The starting design is a 91-residue helical minibinder that rests its first two helices against an anti-sigma factor antagonist from Pelagibacter.

Target sequence: MSYPEKTENDVLIITANGEIDLENSGGLREQIASALDANTAVSIIMSDVAYIDSSGVAALIESKQRAGEGGKEFKIIKPSEAVLSVIKLAKLDSFFDIEN

Starting design: PSRRERRRAFKRGYRRLLRIYEAREEAGELNERVEELLREVILLMLEFGANIGADPGLRERLLAALRRAVREIDDPEIREAARRLIEIVEQ

Predicted starting complex, target first:
């Protein structure tokens, strides 16, 4: 399964939702990787993400690292309170490019 | 309760504790010691939730941190949330 995608202003936008855990973090990682392979800028909207654990955070970290290795842009857009709190608690808020 | 039901209960308890932490932090109601303990608990929960039951050492560390929160934090809402999580994790 994959999340909805659309392109706006040459950015590929993935809209995530629900719970991101071990059951789907691998799929998310692969979806973002494919998007980064085909685009110079990828963003993920996370406003409807109700839960994220360390496997989901790992997928986001790997996606950011992959973007950097390819000279590409990866942004997290409108993270839910649940997602933003986890990022801040893990001290990753300056690691990620976050747009509220 | 089934394994699936325990995971859902854990996720609900985790989200509740996270919301309480956020509210207290925003209000400036956490001292350094309490904030550090809650951060430790929440980070342990993030790892435990990712693979519930796979790491007995992680389970024991989480239970120890939750029990410390119950003993050391003078906040009824936090204590109640931590007690419920202890029950879930001990299953």
């Amino acid at each position: 399964m994959s999340y909805p995608e659309k392109t706006e202003n040459d950015v590929l936008i993935i809209t995530a939702n629900g719970e991101i855990d071990l059951e789907n973090s691998g799929g998310l990682r692969e979806q973002i990787a494919s998007a980064l392979d085909a685009n110079t800028a990828v963003s993920i909207i996370m406003s409807d993400v109700a839960y994220i654990d360390s496997s989901g955070v790992a997928a986001l970290i790997e996606s950011k690292q992959r973007a950097g290795e390819g000279g590409k842009e990866f942004k997290i857009i409108k993270p839910s309170e649940a997602v933003l709190s986890v990022i801040k608690l893990a001290k990753l808020d300056s690691f990620f490019d976050i747009e509220n | 309760p089934s394994r699936r039901e325990r995971r859902r209960a854990f996720k609900r308890g985790y989200r509740r504790l996270l919301r309480i932490y956020e509210a207290r932090e925003e209000a400036g109601e956490l001292n350094e010691r309490v904030e550090e303990l809650l951060r430790e608990v929440i980070l342990l929960m993030l790892e435990f939730g990712a693979n519930i039951g796979a790491d007995p050492g992680l389970r024991e560390r989480l239970l120890a941190a939750l029990r410390r929160a119950v003993r050391e934090i003078d906040d009824p809402e936090i204590r109640e949330a931590a007690r419920r999580l202890i029950e879930i994790v001990e299953q």

On binder helix 1, K11 and R15 form salt bridges with target E19, and K11 also pairs with target D21. Binder K11 and Y14 lie against target Y51, while binder L18 and E22 meet target S85. Binder Y21 joins R39, I42 and L43 of helix 2 around target L89, and binder L46 and A50 sit against the target loop carrying D53.

All structures and outcomes here are computational predictions, and none has been confirmed by experiment. Each design mutates the baseline, the best binder so far. Residues belong to the binder unless labelled as the target's.

## Design 1: R15L and E29A

What happens when two charged residues become nonpolar?

Result: The pair is predicted to be helpful and enters the baseline. R15L trades a salt bridge with target E19 for contact with target Y51, whose ring plausibly suits leucine, and K11 now also lies against target E19. Loop position 29 makes no lasting contact either way.

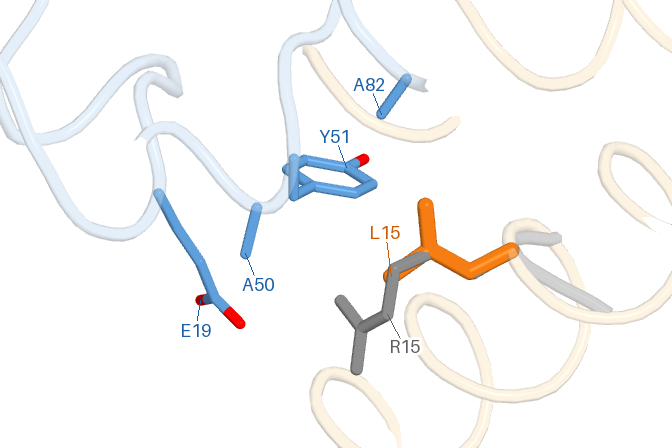
R15L near target E19 and Y51, with the old side chain gray, the new one orange and target residues blue. Here and below, any dashes link polar atoms that lie close in one sampled model; the text counts only contacts that most of the models share.

## Design 2: R7K and K11R

Can lysine and arginine trade places on helix 1?

Result: The swap is predicted to be harmless but brings no gain, so the baseline stays. Position 7 keeps its salt bridge to target E23 and loses one to target D21, while R11 preserves both of lysine's.

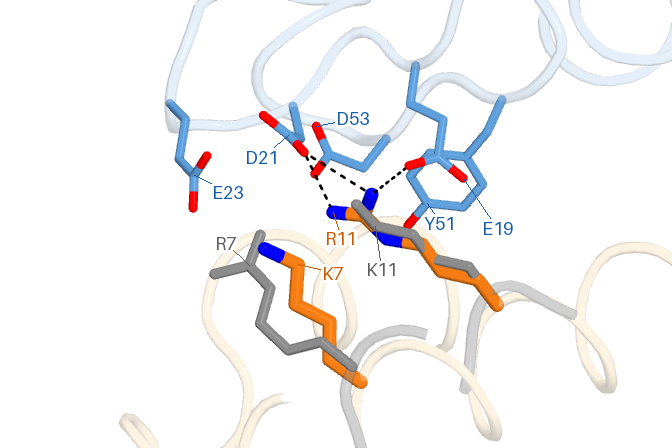
R7K and K11R beside target E19, D21 and E23.

## Design 3: Y14W and L18I

How do a larger ring and a leucine isomer fare?

Result: The design underperforms badly in silico. W14 adds contact with target V86, but I18 only grazes target S85, where leucine lay against target A82 and S85. Binder L46 also loses a hydrogen bond to target S54, suggesting a shifted fit.

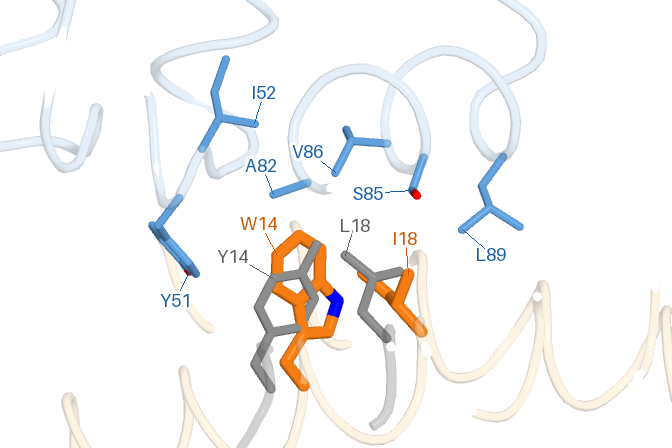
Y14W and L18I with target Y51, A82, S85 and V86.

## Design 4: K11L and L46F

What if both helices present different hydrophobic groups?

Result: This is a far poorer predicted binder, with no reliable placement on the target. Leucine cannot form K11's salt bridges, and phenylalanine may crowd L46's spot by target D53 and V86. Either could be responsible.

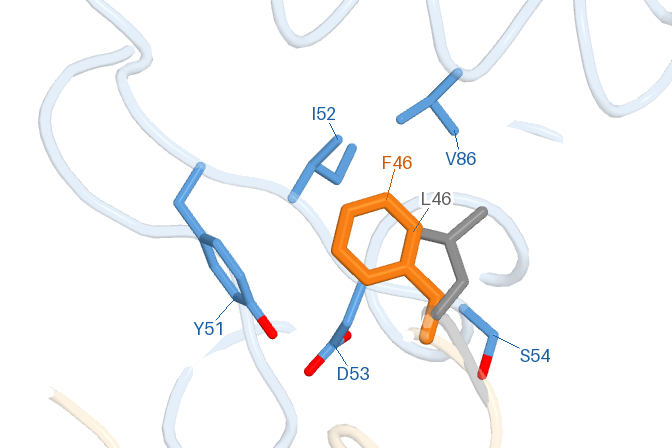
L46F overlaid on the earlier design's pose, near target D53, S54 and V86.

## Design 5: A50G and I52M

What about changing the end of helix 2 and the following loop?

Result: This design comes out ahead in the prediction and becomes the baseline. M52 reaches target L22, whereas isoleucine had no lasting contact. G50 gives up alanine's packing against target D53 and only brushes that region. Either the hydrophobic contact or the extra room could help.

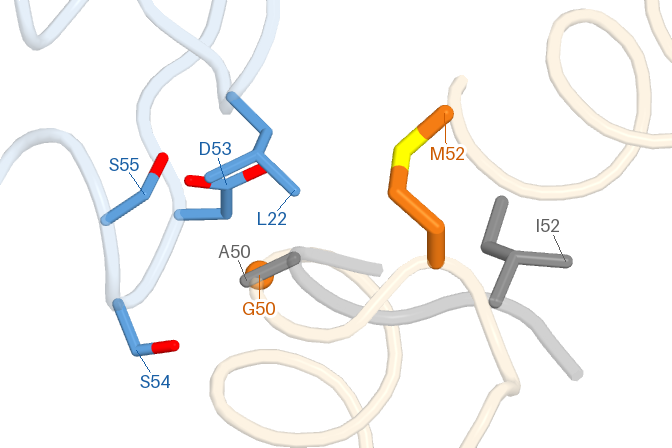
A50G and I52M beside target L22, D53, S54 and S55.

## Design 6: F10L and L18F

Does it matter where helix 1 carries its phenylalanine?

Result: The exchange is predicted to be very harmful, and the binder's position becomes uncertain. F10 only skimmed target Y51, so the likelier cause is a bulky ring where L18 met target A82 and S85.

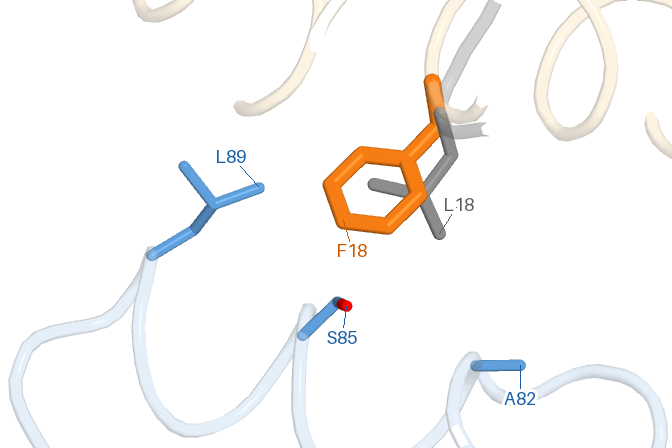
L18F with target A82, S85 and L89.

## Design 7: L18K and E47D

What do a new positive charge and a shorter acid do?

Result: The design falls far behind in the prediction. K18 hydrogen-bonds to target S85 instead of packing there, while Y21 and E22 lose their packing against target L89 and S85. Position 47 stays marginal, which points toward lysine disrupting a snug nonpolar fit.

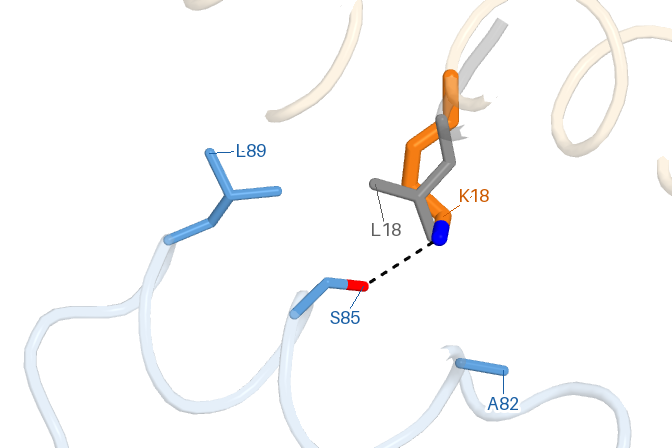
L18K beside target A82, S85 and L89.

## Design 8: L15M and E22P

How does helix 1 respond to methionine and proline?

Result: The design underperforms in silico. M15 adds contact with target A82, and Y14 and L18 gain contacts too, but P22 loses the hydrogen bond to target S85. Proline, which lacks a backbone NH, may also distort the helix.

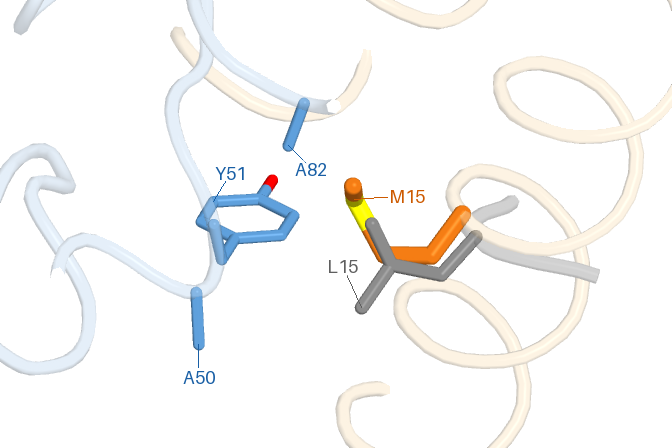
L15M near target A50, Y51 and A82.

## Design 9: Y14W and R39V

What if position 14 grows while 39 shrinks?

Result: Together they make a much poorer predicted binder. W14 again reaches target V86, but V39 loses arginine's hydrogen bond to the backbone of target L89, and I42 loses contact with that leucine. Tryptophan also featured in design 3, so both mutations are suspects.

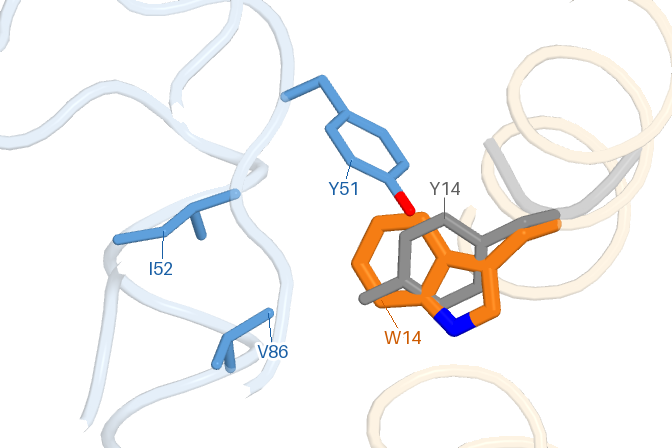
Y14W with target Y51, I52 and V86.

## Design 10: Y21P and R39Y

Can proline and tyrosine serve around target L89?

Result: The pair is predicted to be severely harmful, leaving no dependable pose. It removes the ring and the arginine that both met target L89, and proline may bend helix 1.

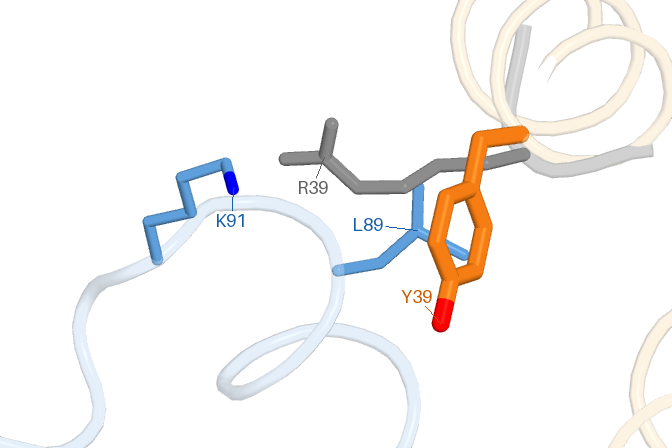
R39Y beside target L89 and K91.

## Design 11: K11R and E22R

What do two more arginines bring?

Result: The design comes out behind in the prediction. R11 keeps its salt bridges, and R22 still hydrogen-bonds to target S85 but sits near the positive target K88. Binder L46 and M52 each lose an interaction. Since design 2 tolerated K11R, repulsion at position 22 is a plausible cause.

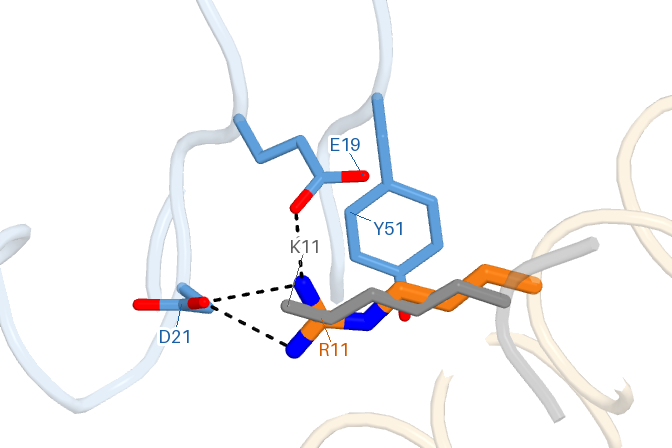
K11R with target E19, D21 and Y51.

## Design 12: K11V and R39S

What if two long, basic side chains become short and neutral?

Result: The design underperforms heavily in silico and cannot be placed with confidence. Valine cannot form salt bridges with target E19 and D21, and serine is probably too short to reach the backbone of target L89.

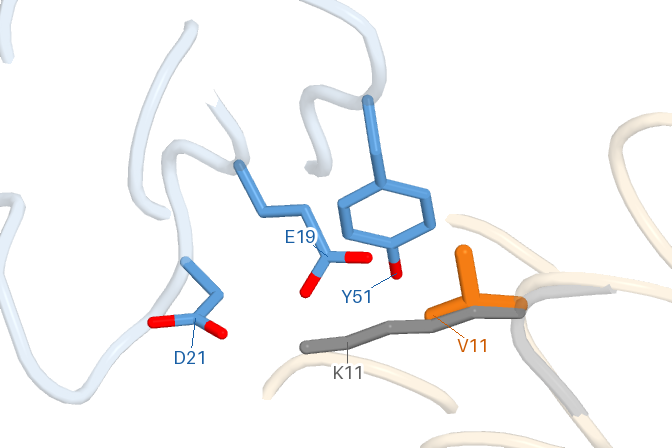
K11V overlaid on the earlier design's pose, near target E19, D21 and Y51.

## Design 13: L18F and E22I

How do phenylalanine and isoleucine suit the surface around target S85?

Result: Predicted binding is far poorer, and no trustworthy pose emerges. This echoes design 6 and again suggests that F18 is too bulky, although isoleucine also removes E22's hydrogen-bonding group.

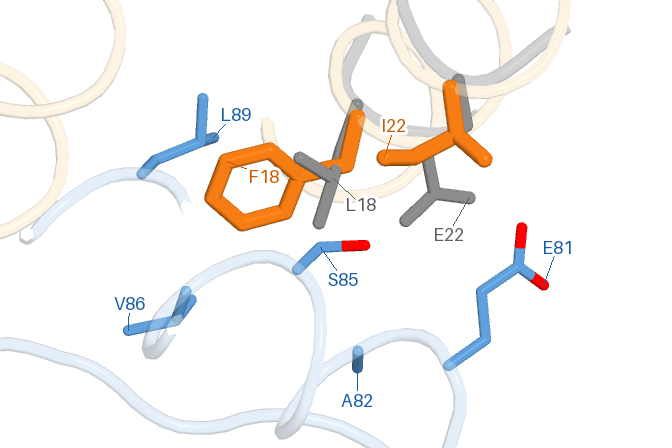
L18F and E22I near target E81, A82 and S85.

## Design 14: L15I and G50R

What follows from reshaping position 15 and enlarging 50?

Result: The design lands well behind in the prediction. Both positions keep similar contacts, but R7 loses its salt bridge to target E23, L18 its contact with target S85, and L46 its backbone-to-backbone hydrogen bond with target S54. Arginine's bulk may nudge the binder away, though I15 could contribute.

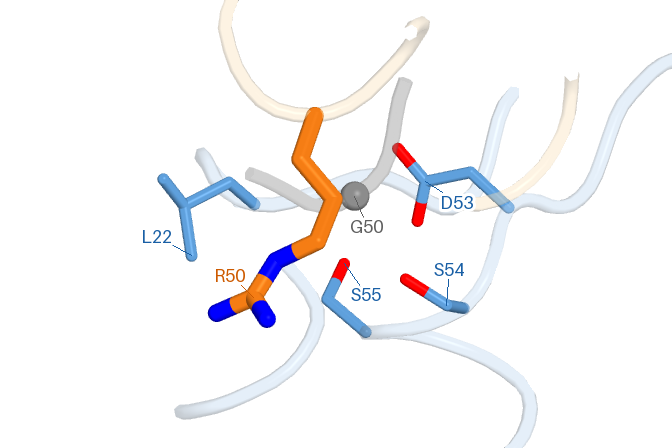
G50R beside target L22, D53, S54 and S55.

## Design 15: Y21P and L43S

What happens with proline in helix 1 and serine in helix 2?

Result: The combination is predicted to be highly harmful, with the binding mode unresolved. Both original residues lay against target L89, so lost hydrophobic cover is a likely reason, perhaps compounded by helix distortion.

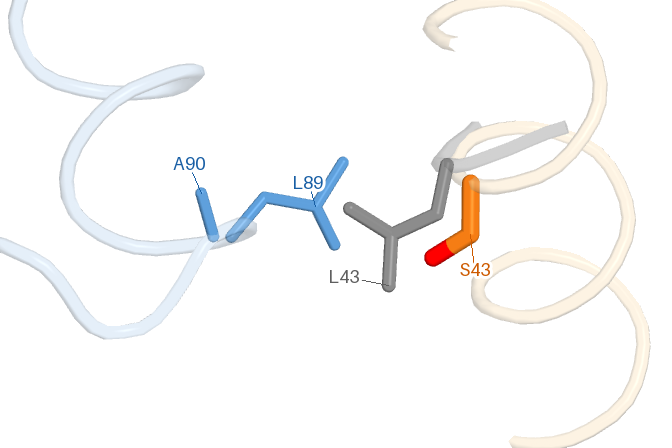
L43S with target L89 and A90.

## Design 16: E22M and I42M

Can methionine stand in at two contact sites?

Result: The design comes out about level in the prediction, and the baseline stays. M22 still lies against target S85 and M42 against target L89, though Y21 loses its contact. E22's hydrogen bond appears dispensable here.

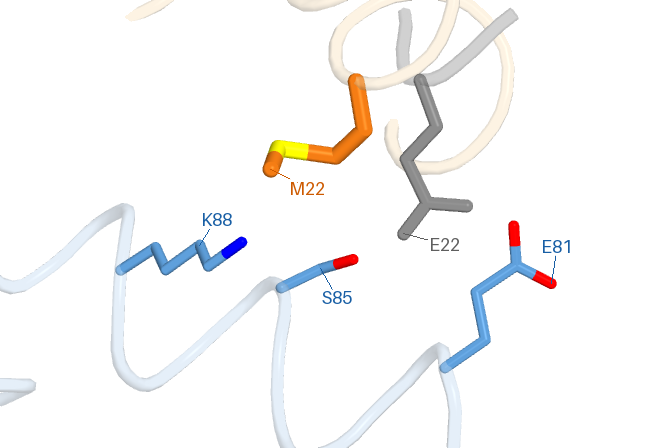
E22M near target E81, S85 and K88.

## Design 17: I42L and E47D

Do two conservative mutations on helix 2 register?

Result: They are predicted to be harmless, but are not kept. L42 still meets target L89, which Y21 leaves, and Y14 gains contact with target V86. The tolerance of E47D strengthens the case against L18K in design 7.

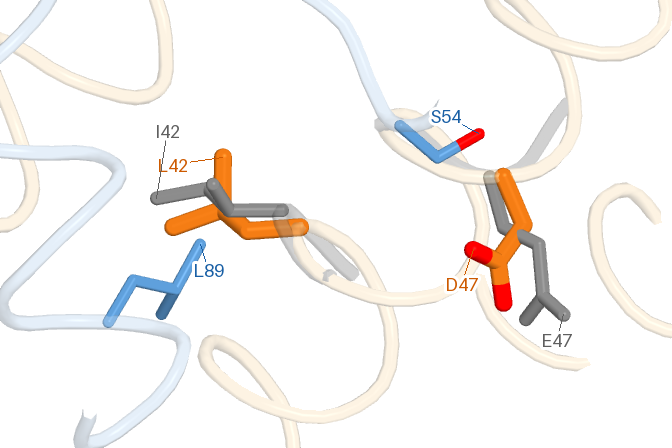
I42L and E47D with target S54 and L89.

## Design 18: V34E and M52G

What about an acid on helix 2 and a glycine in the loop?

Result: This design outperforms the baseline in silico and replaces it. The contacts do not explain why: position 34 has no lasting contact, and G52 only brushes target L22. Methionine's packing there seems not to have been essential.

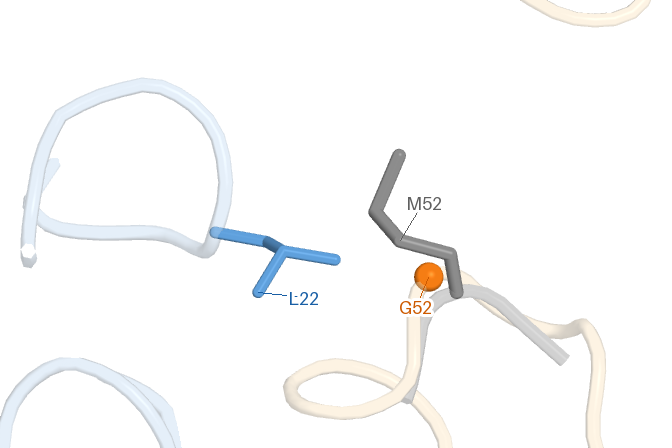
M52G beside target L22.

## Design 19: I42L and L58V

How does I42L fare alongside a smaller residue in helix 3?

Result: This is a poorer predicted binder. N51 gains contacts with target S54 and S55, but Y21 and E22 lose their packing against target L89 and S85. Design 17 tolerated I42L, so L58V, which has no lasting target contact, may act through the binder's fold.

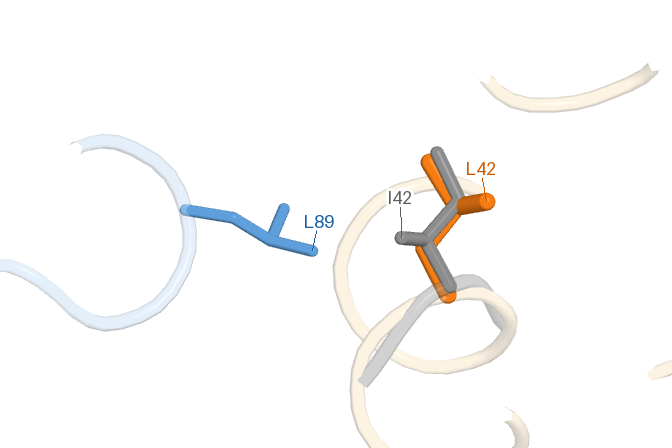
I42L beside target L89.

## What the predictions favor

The best design is design 18, a far better predicted binder than the start, with a confidently modelled interface. It carries R15L, E29A, V34E, A50G and I52G.

Final design: PSRRERRRAFKRGYLRLLRIYEAREEAGALNEREEELLREVILLMLEFGGNGGADPGLRERLLAALRRAVREIDDPEIREAARRLIEIVEQ

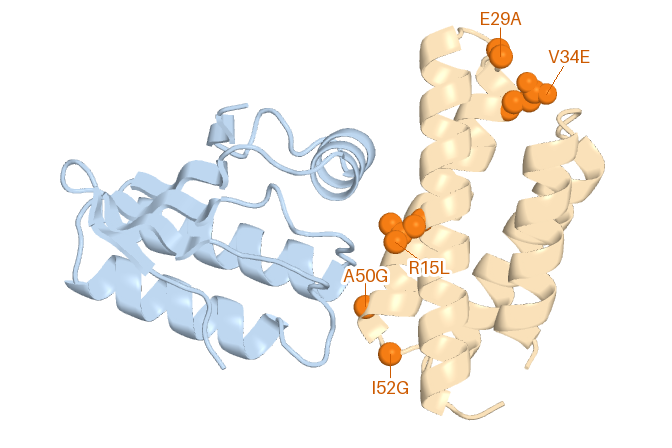
The final complex, with the target pale blue, the binder pale orange and side chains that differ from the start as orange spheres.

Mutations came in pairs, so preferences at single positions are inferences. The predictions favor positive side chains at 7 and 11, facing target E19, D21 and E23, and tyrosine at 14 with leucine at 15 against target Y51. Beside target S85, they favor leucine at 18, where every replacement accompanied a large drop, and glutamate or methionine at 22.

Around target L89, they favor Y21, a hydrogen-bonding R39 and hydrophobic residues at 42 and 43. L46 holds the target loop at D53 and S54, with glycines suiting nearby binder positions 50 and 52. They disfavor proline in helix 1, larger rings at 14, 18 or 46, arginine at 22 or 50, and short neutral replacements for K11 or R39.